Q: The target is an mRNA interferase from Eubacteriales.

Target sequence: MKIMRNTIIWAELKSGIKHIQAGQRPCIVVSCDKANRNAPVYTVIPGTTNLGKNHIPVHFEIDPRDIKGYLKCTTMFLPEQIITIDKSQIIQTAGIITNTEAIKLIDEMLIRQLQIGEYDGR

Starting nanobody: QVQLQESGGGLVQPGGSLRLSCAASGFAIEGYNMYWVRQAPEKGLEWVSTIDWEDGTTYYKDSVKGRFTVSRDNAKNTLYLQMNSLKPEDAAQYYCATKLMDDEGKEVYRGQGTQVTVSS

Predicted structure:
């Protein structure tokens, strides 16, 4: 299986930074597929199943029904913690997001988090 | 509801062939290492073959190399084991298996198995 944009992977993330997601986490690949095919690194958004705390407007959820693959339960993804990982940090794939509304939501939350195009928060 | 269902077992003569199938549901096999394992009566589970999630590279126990071929059909979500030149020592219950990841680590899933009997 090739890792493409909107693939969810399990990755080992560095520990020891207080508020940053660490350990074995589900991650959405958000790098473009040209980079995904040609570079040894991926740009990813980490996720958590802890839905109850520190929810901010750019956080979004992916439901097991939104993917072709396997997630045990609804997972919240954290665009503000976007990070680069090396291919060697990948433990296993979880699947690929197939729900087109979920894909649009990922794009919208990245645009909002990074303030692409509009500086007044639209 | 992850499920694996094996089929295609039966009775064959030495030197014969069988093709086992493993239909998967609740996950897409394309993204996962898939395994064939077997268990003869009063023996432990024995690894037979693996197909790799990334590039589809296949691995085999030495005693089955050249006789067995693992493959998958991602569109049908089905794993196969082609068994040729069967020997009495290949008689066993055959299981397909995988490991799926969650917050608690990797969890093994295995089907109910299909019986292969080799006798004259």
């Amino acid at each position: 299986m090739k890792i493409m944009r909107n693939t969810i992977i399990w990755a080992e993330l560095k520990s020891g930074i207080k508020h940053i997601q660490a350990g074995q986490r589900p991650c959405i690949v958000v790098s473009c597929d040209k980079a995904n095919r040609n570079a040894p690194v991926y740009t990813v958004i980490p996720g958590t199943t802890n839905l109850g705390k520190n929810h901010i407007p750019v956080h979004f959820e992916i439901d097991p029904r939104d993917i072709k693959g396997y997630l045990k339960c609804t997972t919240m993804f954290l665009p503000e913690q976007i990070i680069t990982i090396d291919k060697s940090q990948i433990i296993q794939t979880a699947g690929i997001i197939t729900n087109t509304e979920a894909i649009k939501l990922i794009d919208e939350m990245l645009i909002r988090q990074l303030q692409i195009g509009e500086y007044d928060g639209r | 509801q992850v499920q694996l269902q094996e089929s295609g077992g039966g009775l064959v003569q030495p030197g014969g062939s069988l093709r086992l199938s493993c239909a998967a549901s609740g996950f897409a096999i394309e993204g996962y290492n898939m395994y064939w394992v077997r268990q003869a009566p009063e023996k432990g589970l024995e690894w037979v073959s693996t197909i790799d999630w990334e590039d589809g590279t296949t691995y085999y126990k030495d005693s089955v190399k050249g006789r067995f071929t693992v493959s998958r059909d991602n569109a049908k979500n089905t794993l196969y084991l082609q068994m040729n030149s069967l020997k009495p020592e290949d008689a066993a219950q055959y299981y397909c298996a995988t490991k799926l990841m969650d917050d608690e680590g990797k969890e093994v899933y295995r089907g109910q198995g299909t019986q292969v009997t080799v006798s004259s």

A: All structures and binding effects discussed here are computed predictions, not laboratory measurements.

Q: The first design changes the binder with Phe27Ser, Met101Phe and Asp102Ser. Phe27 grazes target Gly69 and Tyr70, Met101 packs against target Trp10, Gln24 and Ile91, and Asp102 forms a salt bridge with target Lys72. Is the set expected to enhance or reduce affinity?

A: Neither, so the start remains the working design. Phe101 covers target Trp10, Ile91 and Gln92. The salt bridge and a backbone hydrogen bond to Gln92 disappear, perhaps offset by new hydrogen bonds from binder Gly31 and Asn33.

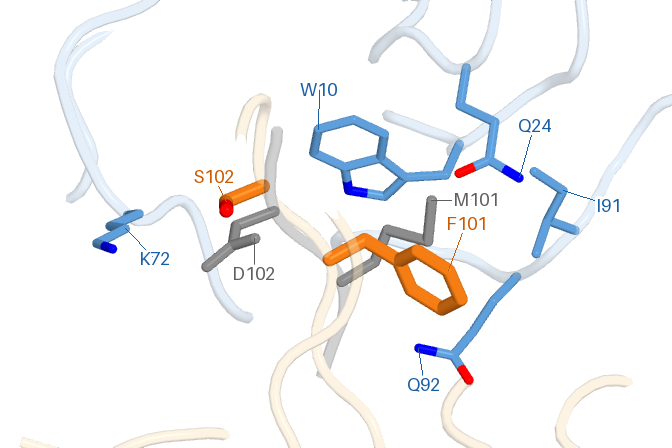
Met101Phe and Asp102Ser near target Trp10, Lys72 and Ile91, with old side chains gray, new ones orange and target residues blue. These views use one predicted model apiece and draw its polar contacts as dashes; the description keeps to bonds found in a majority of the models.

Q: Binder Asp103 hydrogen-bonds to target Thr49. Is Asp103Pro predicted to be better, worse or a tie?

A: A tie, and it is not kept. Proline loses the hydrogen bond but still rests against Thr49, suggesting that bond matters little.

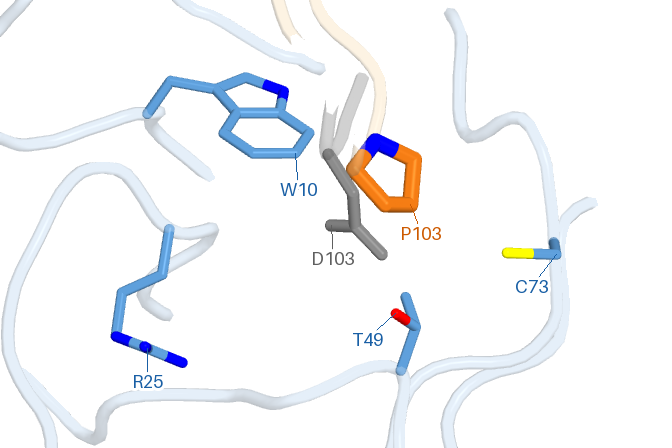
Asp103Pro near target Trp10 and Thr49.

Q: Met101Asn replaces the methionine lying against target Trp10, Gln24 and Ile91. Is the prediction a stronger binder, a weaker one or no change?

A: Weaker, so methionine stays. No reliable pose emerges, but a short, polar amide probably suits this largely hydrophobic patch poorly.

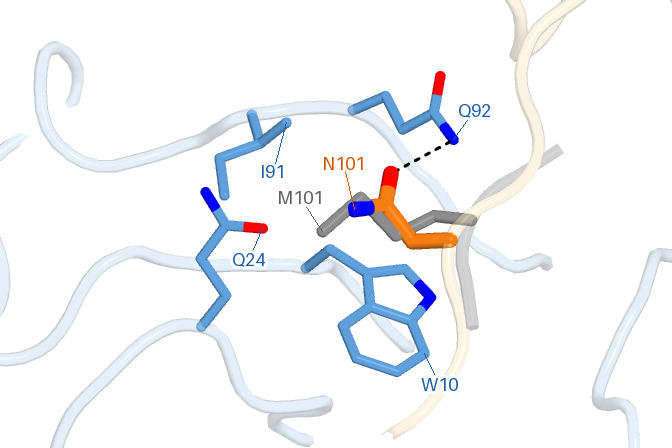
Met101Asn near target Trp10, Gln24 and Ile91.

Q: Binder Asp55, in CDR2, has no consistent target contact. Does Asp55Val favour or disfavour predicted binding?

A: Neither, it seems, and aspartate stays. Valine only brushes target Met1, so the position appears peripheral.

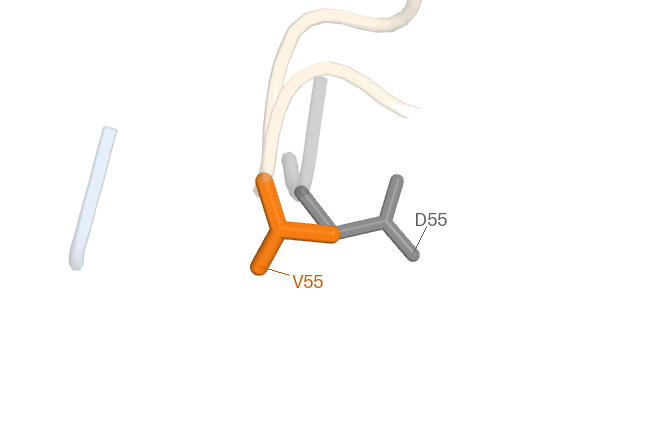
Asp55Val, with no target residue close enough to draw.

Q: Binder Tyr32, in CDR1, hydrogen-bonds to the backbone of target Tyr70 and Ala94 and packs against Gln92 and Ala94. How would you describe the impact of Tyr32Phe?

A: Strongly positive for predicted binding, making this the working design. Phenylalanine nestles among target Gly69, Tyr70, Gln92, Thr93 and Ala94. Burying a hydroxyl means stripping away its water, and the hydrogen bonds may not have repaid that cost. The plain ring may also fit more snugly.

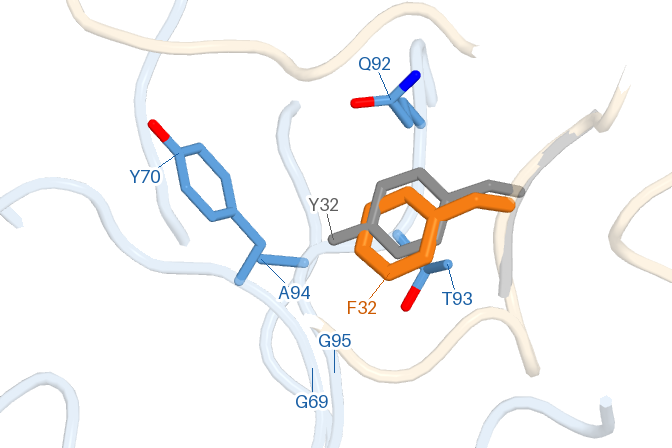
Tyr32Phe among target Gly69, Tyr70, Gln92, Thr93 and Ala94.

Q: Take Phe32Trp, Glu54Trp and Lys106Ile. Phe32 fills that site, Glu54 pairs with target Lys87 and the Met1 backbone, and Lys106 skims target Ile91 and Gln92. Should these enhance or reduce affinity?

A: They are expected to reduce it greatly, and are dropped. The pose is uncertain. Tryptophan could crowd position 32 and cannot form a salt bridge at 54, but neither effect is isolated.

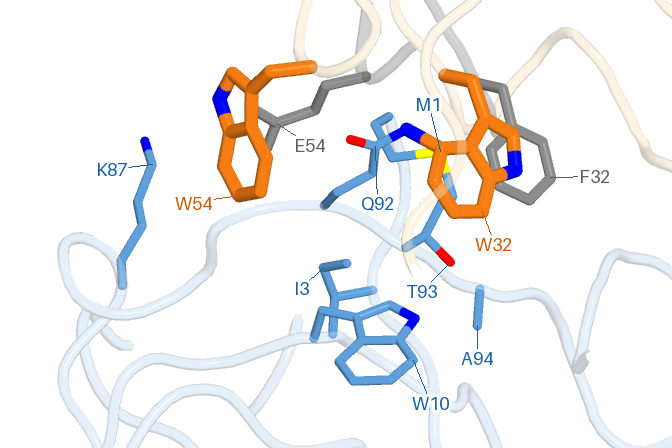
Phe32Trp and Glu54Trp near target Met1, Lys87, Gln92 and Ala94.

Q: Binder Glu107, in CDR3, makes no lasting contact. Would you tag Glu107Lys better, worse or a tie?

A: Better in the prediction, so it joins the working design. Lys107 sits near target Lys72, where like charges should repel, so the contacts do not explain the gain.

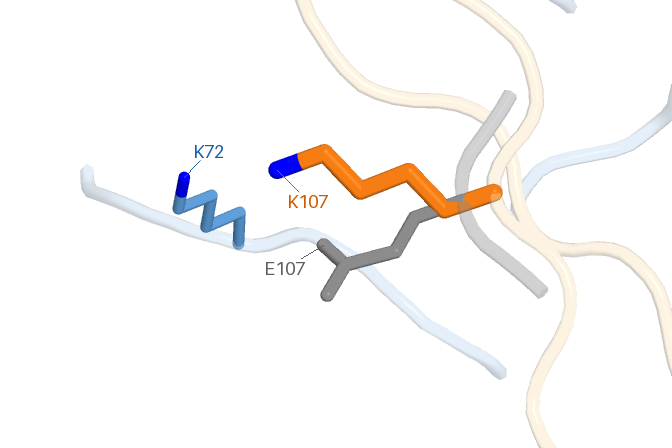
Glu107Lys near target Lys72.

Q: Next are Gly26Ile, Leu100Ile and Tyr109Lys. Leu100 leans on target Tyr70, which Gly26 and Tyr109 touch lightly. Stronger binder, weaker binder or no change?

A: A much weaker predicted binder, so none is kept. Ile100 still meets Tyr70, but Lys109 has no stable contact and binder Ala28 loses its backbone hydrogen bond to target Gly69. Together the changes may unsettle CDR1.

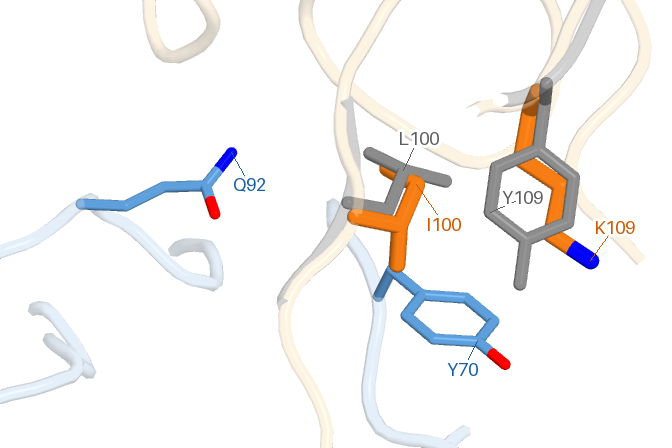
Leu100Ile and Tyr109Lys near target Tyr70 and Gln92.

Q: Met101Tyr returns to the methionine beside target Trp10, Gln24 and Ile91. Does it favour or disfavour binding?

A: It strongly disfavours modelled binding, so methionine stays. Tyrosine contacts target Trp10, Ile91 and Gln92, losing Gln24 and the backbone bond to Gln92. Phenylalanine made the same contacts and tied, which hints that the hydroxyl is unwelcome, though that design differed elsewhere too.

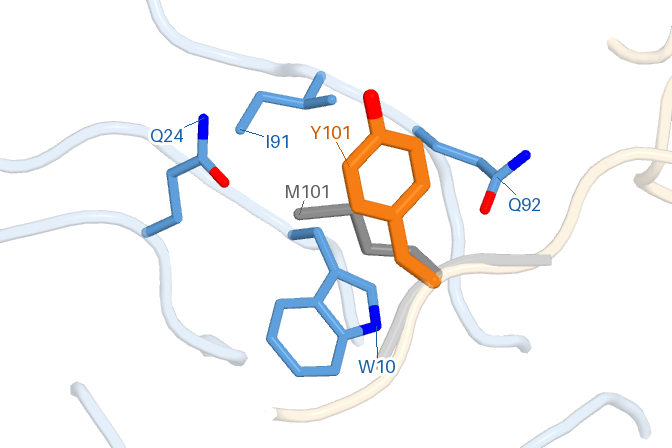
Met101Tyr near target Trp10, Gln24, Ile91 and Gln92.

Q: Binder Phe27 now rests on target Tyr70, Ala28 meets target Lys68 and Gly69, and Glu30 forms a salt bridge with Lys68. What impact do Phe27Thr, Ala28Ser and Glu30Tyr have on predicted binding?

A: Negative, most likely, and the working design stands. Thr27 only grazes Tyr70, Ser28 lacks the backbone bond to Gly69, and Tyr30 trades the salt bridge for contact with target Met1. Any of these losses could contribute.

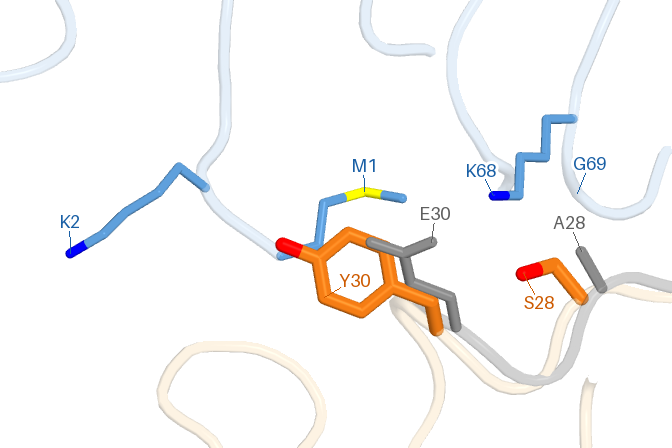
Ala28Ser and Glu30Tyr near target Met1, Lys68 and Gly69.

Q: With binder Ala28 against target Lys68 and backbone-bonded to Gly69, is Ala28Thr expected to enhance or reduce affinity?

A: Neither, so alanine stays. Threonine keeps both contacts and adds a hydrogen bond to the Gly69 backbone, which may merely replace one with water.

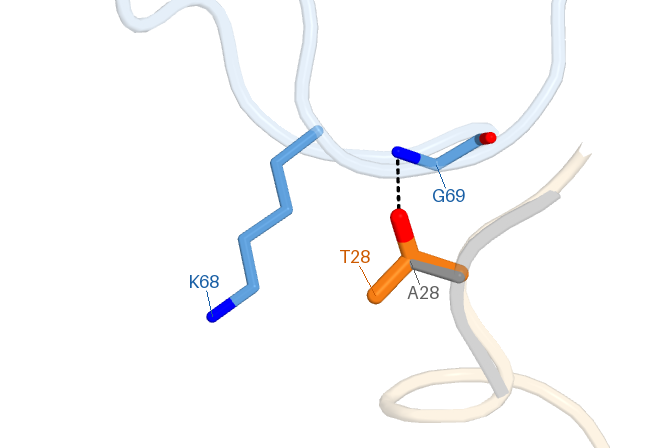
Ala28Thr near target Lys68 and Gly69.

Q: Consider Phe32Asn, Leu100Asp and Tyr109Thr. Phe32 and Leu100 both press against target Tyr70, while Tyr109 brushes it. Better, worse or tie?

A: Far worse by prediction, and all are discarded. The pose shifts: Asn32 hydrogen-bonds to target Gln92, all three positions leave Tyr70, and binder Ala28 and Glu30 release target Lys68. Small polar groups probably cannot replace the hydrophobic packing.

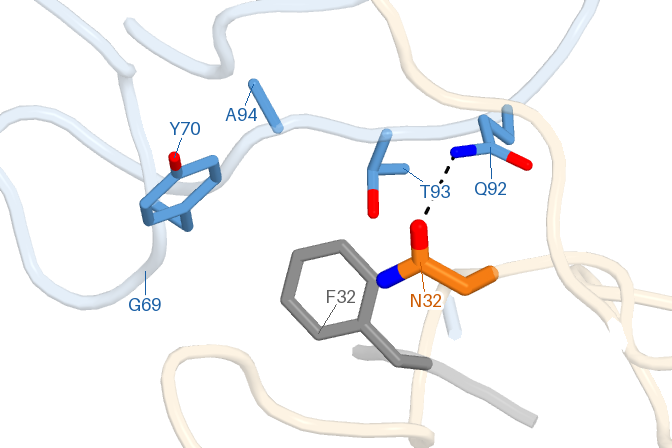
Phe32Asn near target Tyr70, Gln92 and Ala94.

Q: Gly26Ala, Phe32Leu and Leu100Val also alter residues bordering target Tyr70, with Phe32 reaching target Gln92 and Ala94 too. Stronger, weaker or no change?

A: Weaker predicted binding, so none carries forward. Ala26 makes no regular contact and Val100 retains Tyr70. Leu32 meets target Gly69 and Tyr70 but loses Gln92 and Ala94. It may underfill the site, though its share of the decline is unclear.

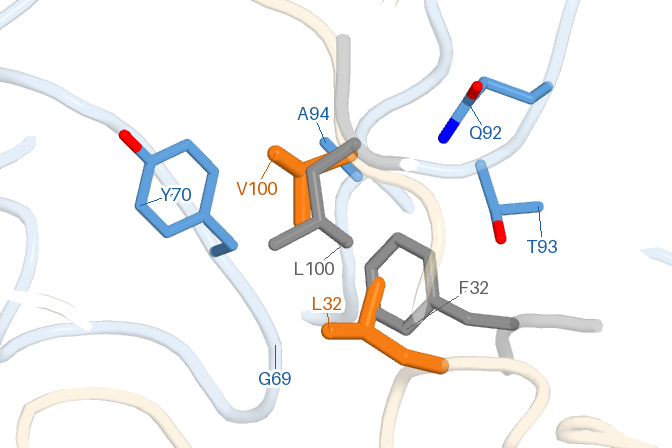
Phe32Leu and Leu100Val near target Gly69, Tyr70, Gln92 and Ala94.

Q: Does Leu100Val alone, shortening the side chain on target Tyr70, favour or disfavour binding?

A: It disfavours computed binding, so leucine stays. Valine still touches Tyr70, but binder Phe27, Ala28 and Glu30 lose contacts along that target loop. Isoleucine accompanied similar losses, so branching next to the backbone may disturb how CDR1 sits.

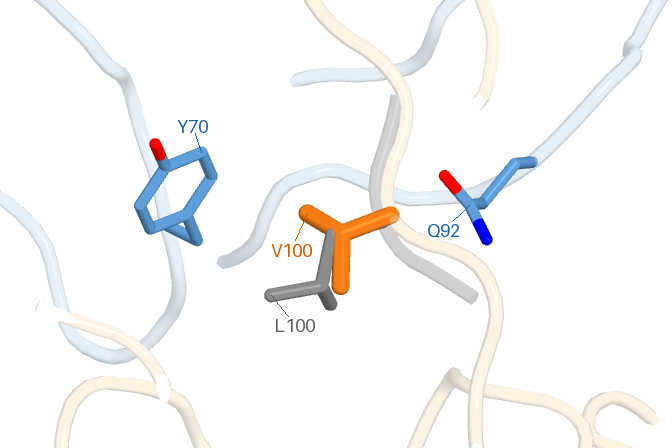
Leu100Val near target Tyr70 and Gln92.

Q: Binder Gly31 hydrogen-bonds through its backbone to target Thr93, Asn33 has no steady partner, and Asp103 bonds to target Thr49. How would you describe the impact of Gly31Phe, Asn33Asp and Asp103Pro?

A: Positive for predicted binding, and all three enter the working design. Phe31 reaches target Met1, Lys68, Gly69, Gly95 and Ile96. Pro103 meets target Trp10 and Thr49, while Asp33 remains unengaged. The ring plausibly fills space that glycine left empty, although no design tests it alone.

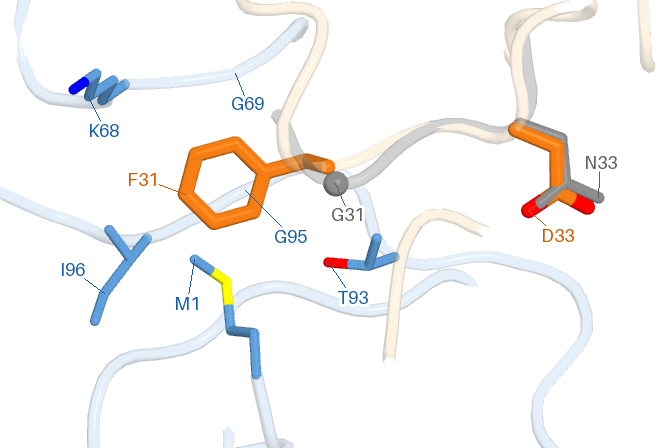
Gly31Phe and Asn33Asp near target Met1, Lys68, Gly69, Gly95 and Ile96.

Q: Pro103Asp reverses the change beside target Trp10 and Thr49. Is it expected to enhance or reduce affinity?

A: Neither, so proline stays. Aspartate exchanges the packing for a hydrogen bond to Thr49. This suggests the preceding gain comes from position 31, position 33 or both.

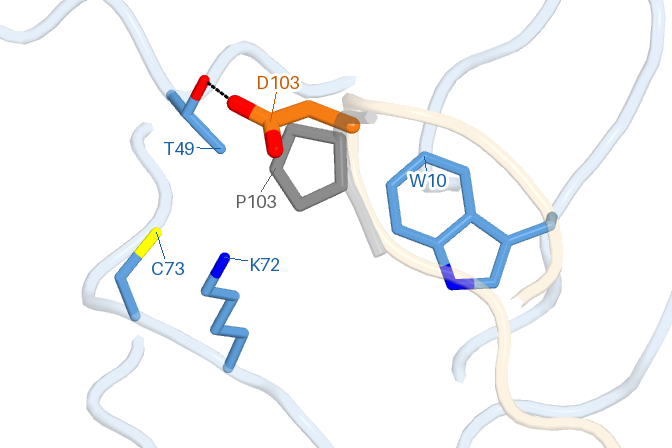
Pro103Asp near target Trp10 and Thr49.

Q: Binder Leu100 contacts target Tyr70, while Met101 and Pro103 share target Trp10. Are Leu100Trp, Met101Gln and Pro103Val together better, worse or a tie?

A: Predicted to be far worse, and set aside. Trp100 keeps Tyr70 and Gln101 hydrogen-bonds to target Gln24, but Val103 loses Trp10 and binder Asp102 loses its salt bridge to target Lys72. Polarity at 101 or bulk at 100 could be responsible.

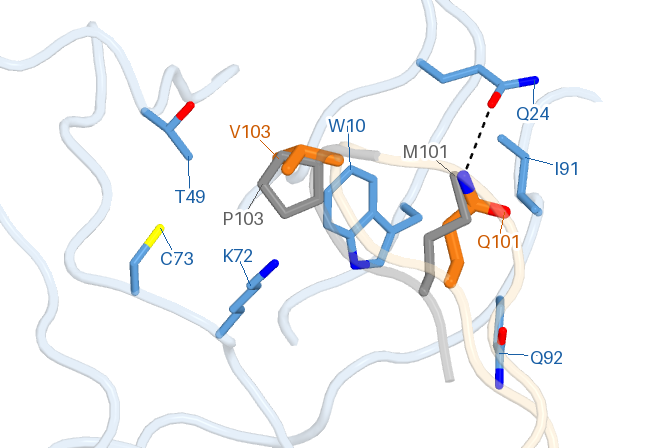
Met101Gln and Pro103Val near target Trp10, Gln24, Thr49 and Lys72.

Q: Binder Phe31 spans target Met1, Lys68, Gly69, Gly95 and Ile96, Trp53 lies on target Met1 and Thr93, and the Lys99 backbone bonds to target Gln92. Do Phe31His, Trp53Met and Lys99Leu give a stronger binder, a weaker one or no change?

A: A much weaker one in the prediction, so they are dropped. His31 gains a hydrogen bond to the Lys68 backbone but loses Gly95 and Ile96. Met53 loses Thr93, while Leu99 keeps the backbone bond. Reduced nonpolar coverage is a plausible cause.

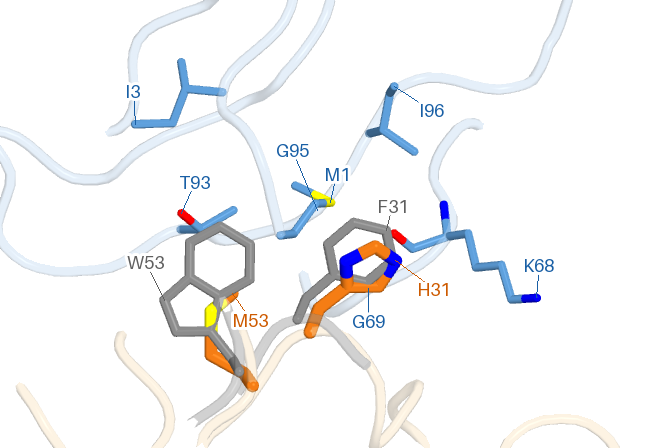
Phe31His and Trp53Met near target Met1, Lys68, Thr93, Gly95 and Ile96.

Q: Which design is best overall?

A: The one carrying Gly31Phe, Tyr32Phe, Asn33Asp, Asp103Pro and Glu107Lys. It is predicted to bind far better than the start, with a confidently modelled interface.

Its sequence: QVQLQESGGGLVQPGGSLRLSCAASGFAIEFFDMYWVRQAPEKGLEWVSTIDWEDGTTYYKDSVKGRFTVSRDNAKNTLYLQMNSLKPEDAAQYYCATKLMDPEGKKVYRGQGTQVTVSS

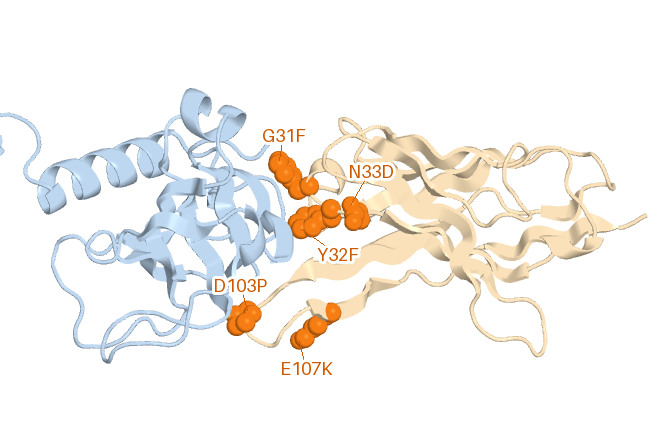
The final complex, with the target pale blue, the binder pale orange and side chains that differ from the start as orange spheres.

Q: What does this target want from a binder?

A: The predictions favour well-fitted hydrophobic side chains against the target's Lys68 to Tyr70 loop and Ile91 to Ile96 strand. On the binder, that means phenylalanine at 32 and probably 31, leucine at 100 against target Tyr70, and methionine at 101 against target Trp10 and Ile91, where phenylalanine may be tolerated.

They also favour binder Lys107, for unclear reasons. Support for the aromatic Phe27 and Trp53, and for acidic Glu30 and Asp102 facing target Lys68 and Lys72, is less certain because these change only in groups. Binder positions 55 and 103 tolerate the alternatives tried, and 28 accepts threonine.

The predictions argue against polar groups at 32 or 101, valine at 100, and probably tryptophan at 32. Trading nonpolar packing for an extra hydrogen bond brings no predicted gain in these designs.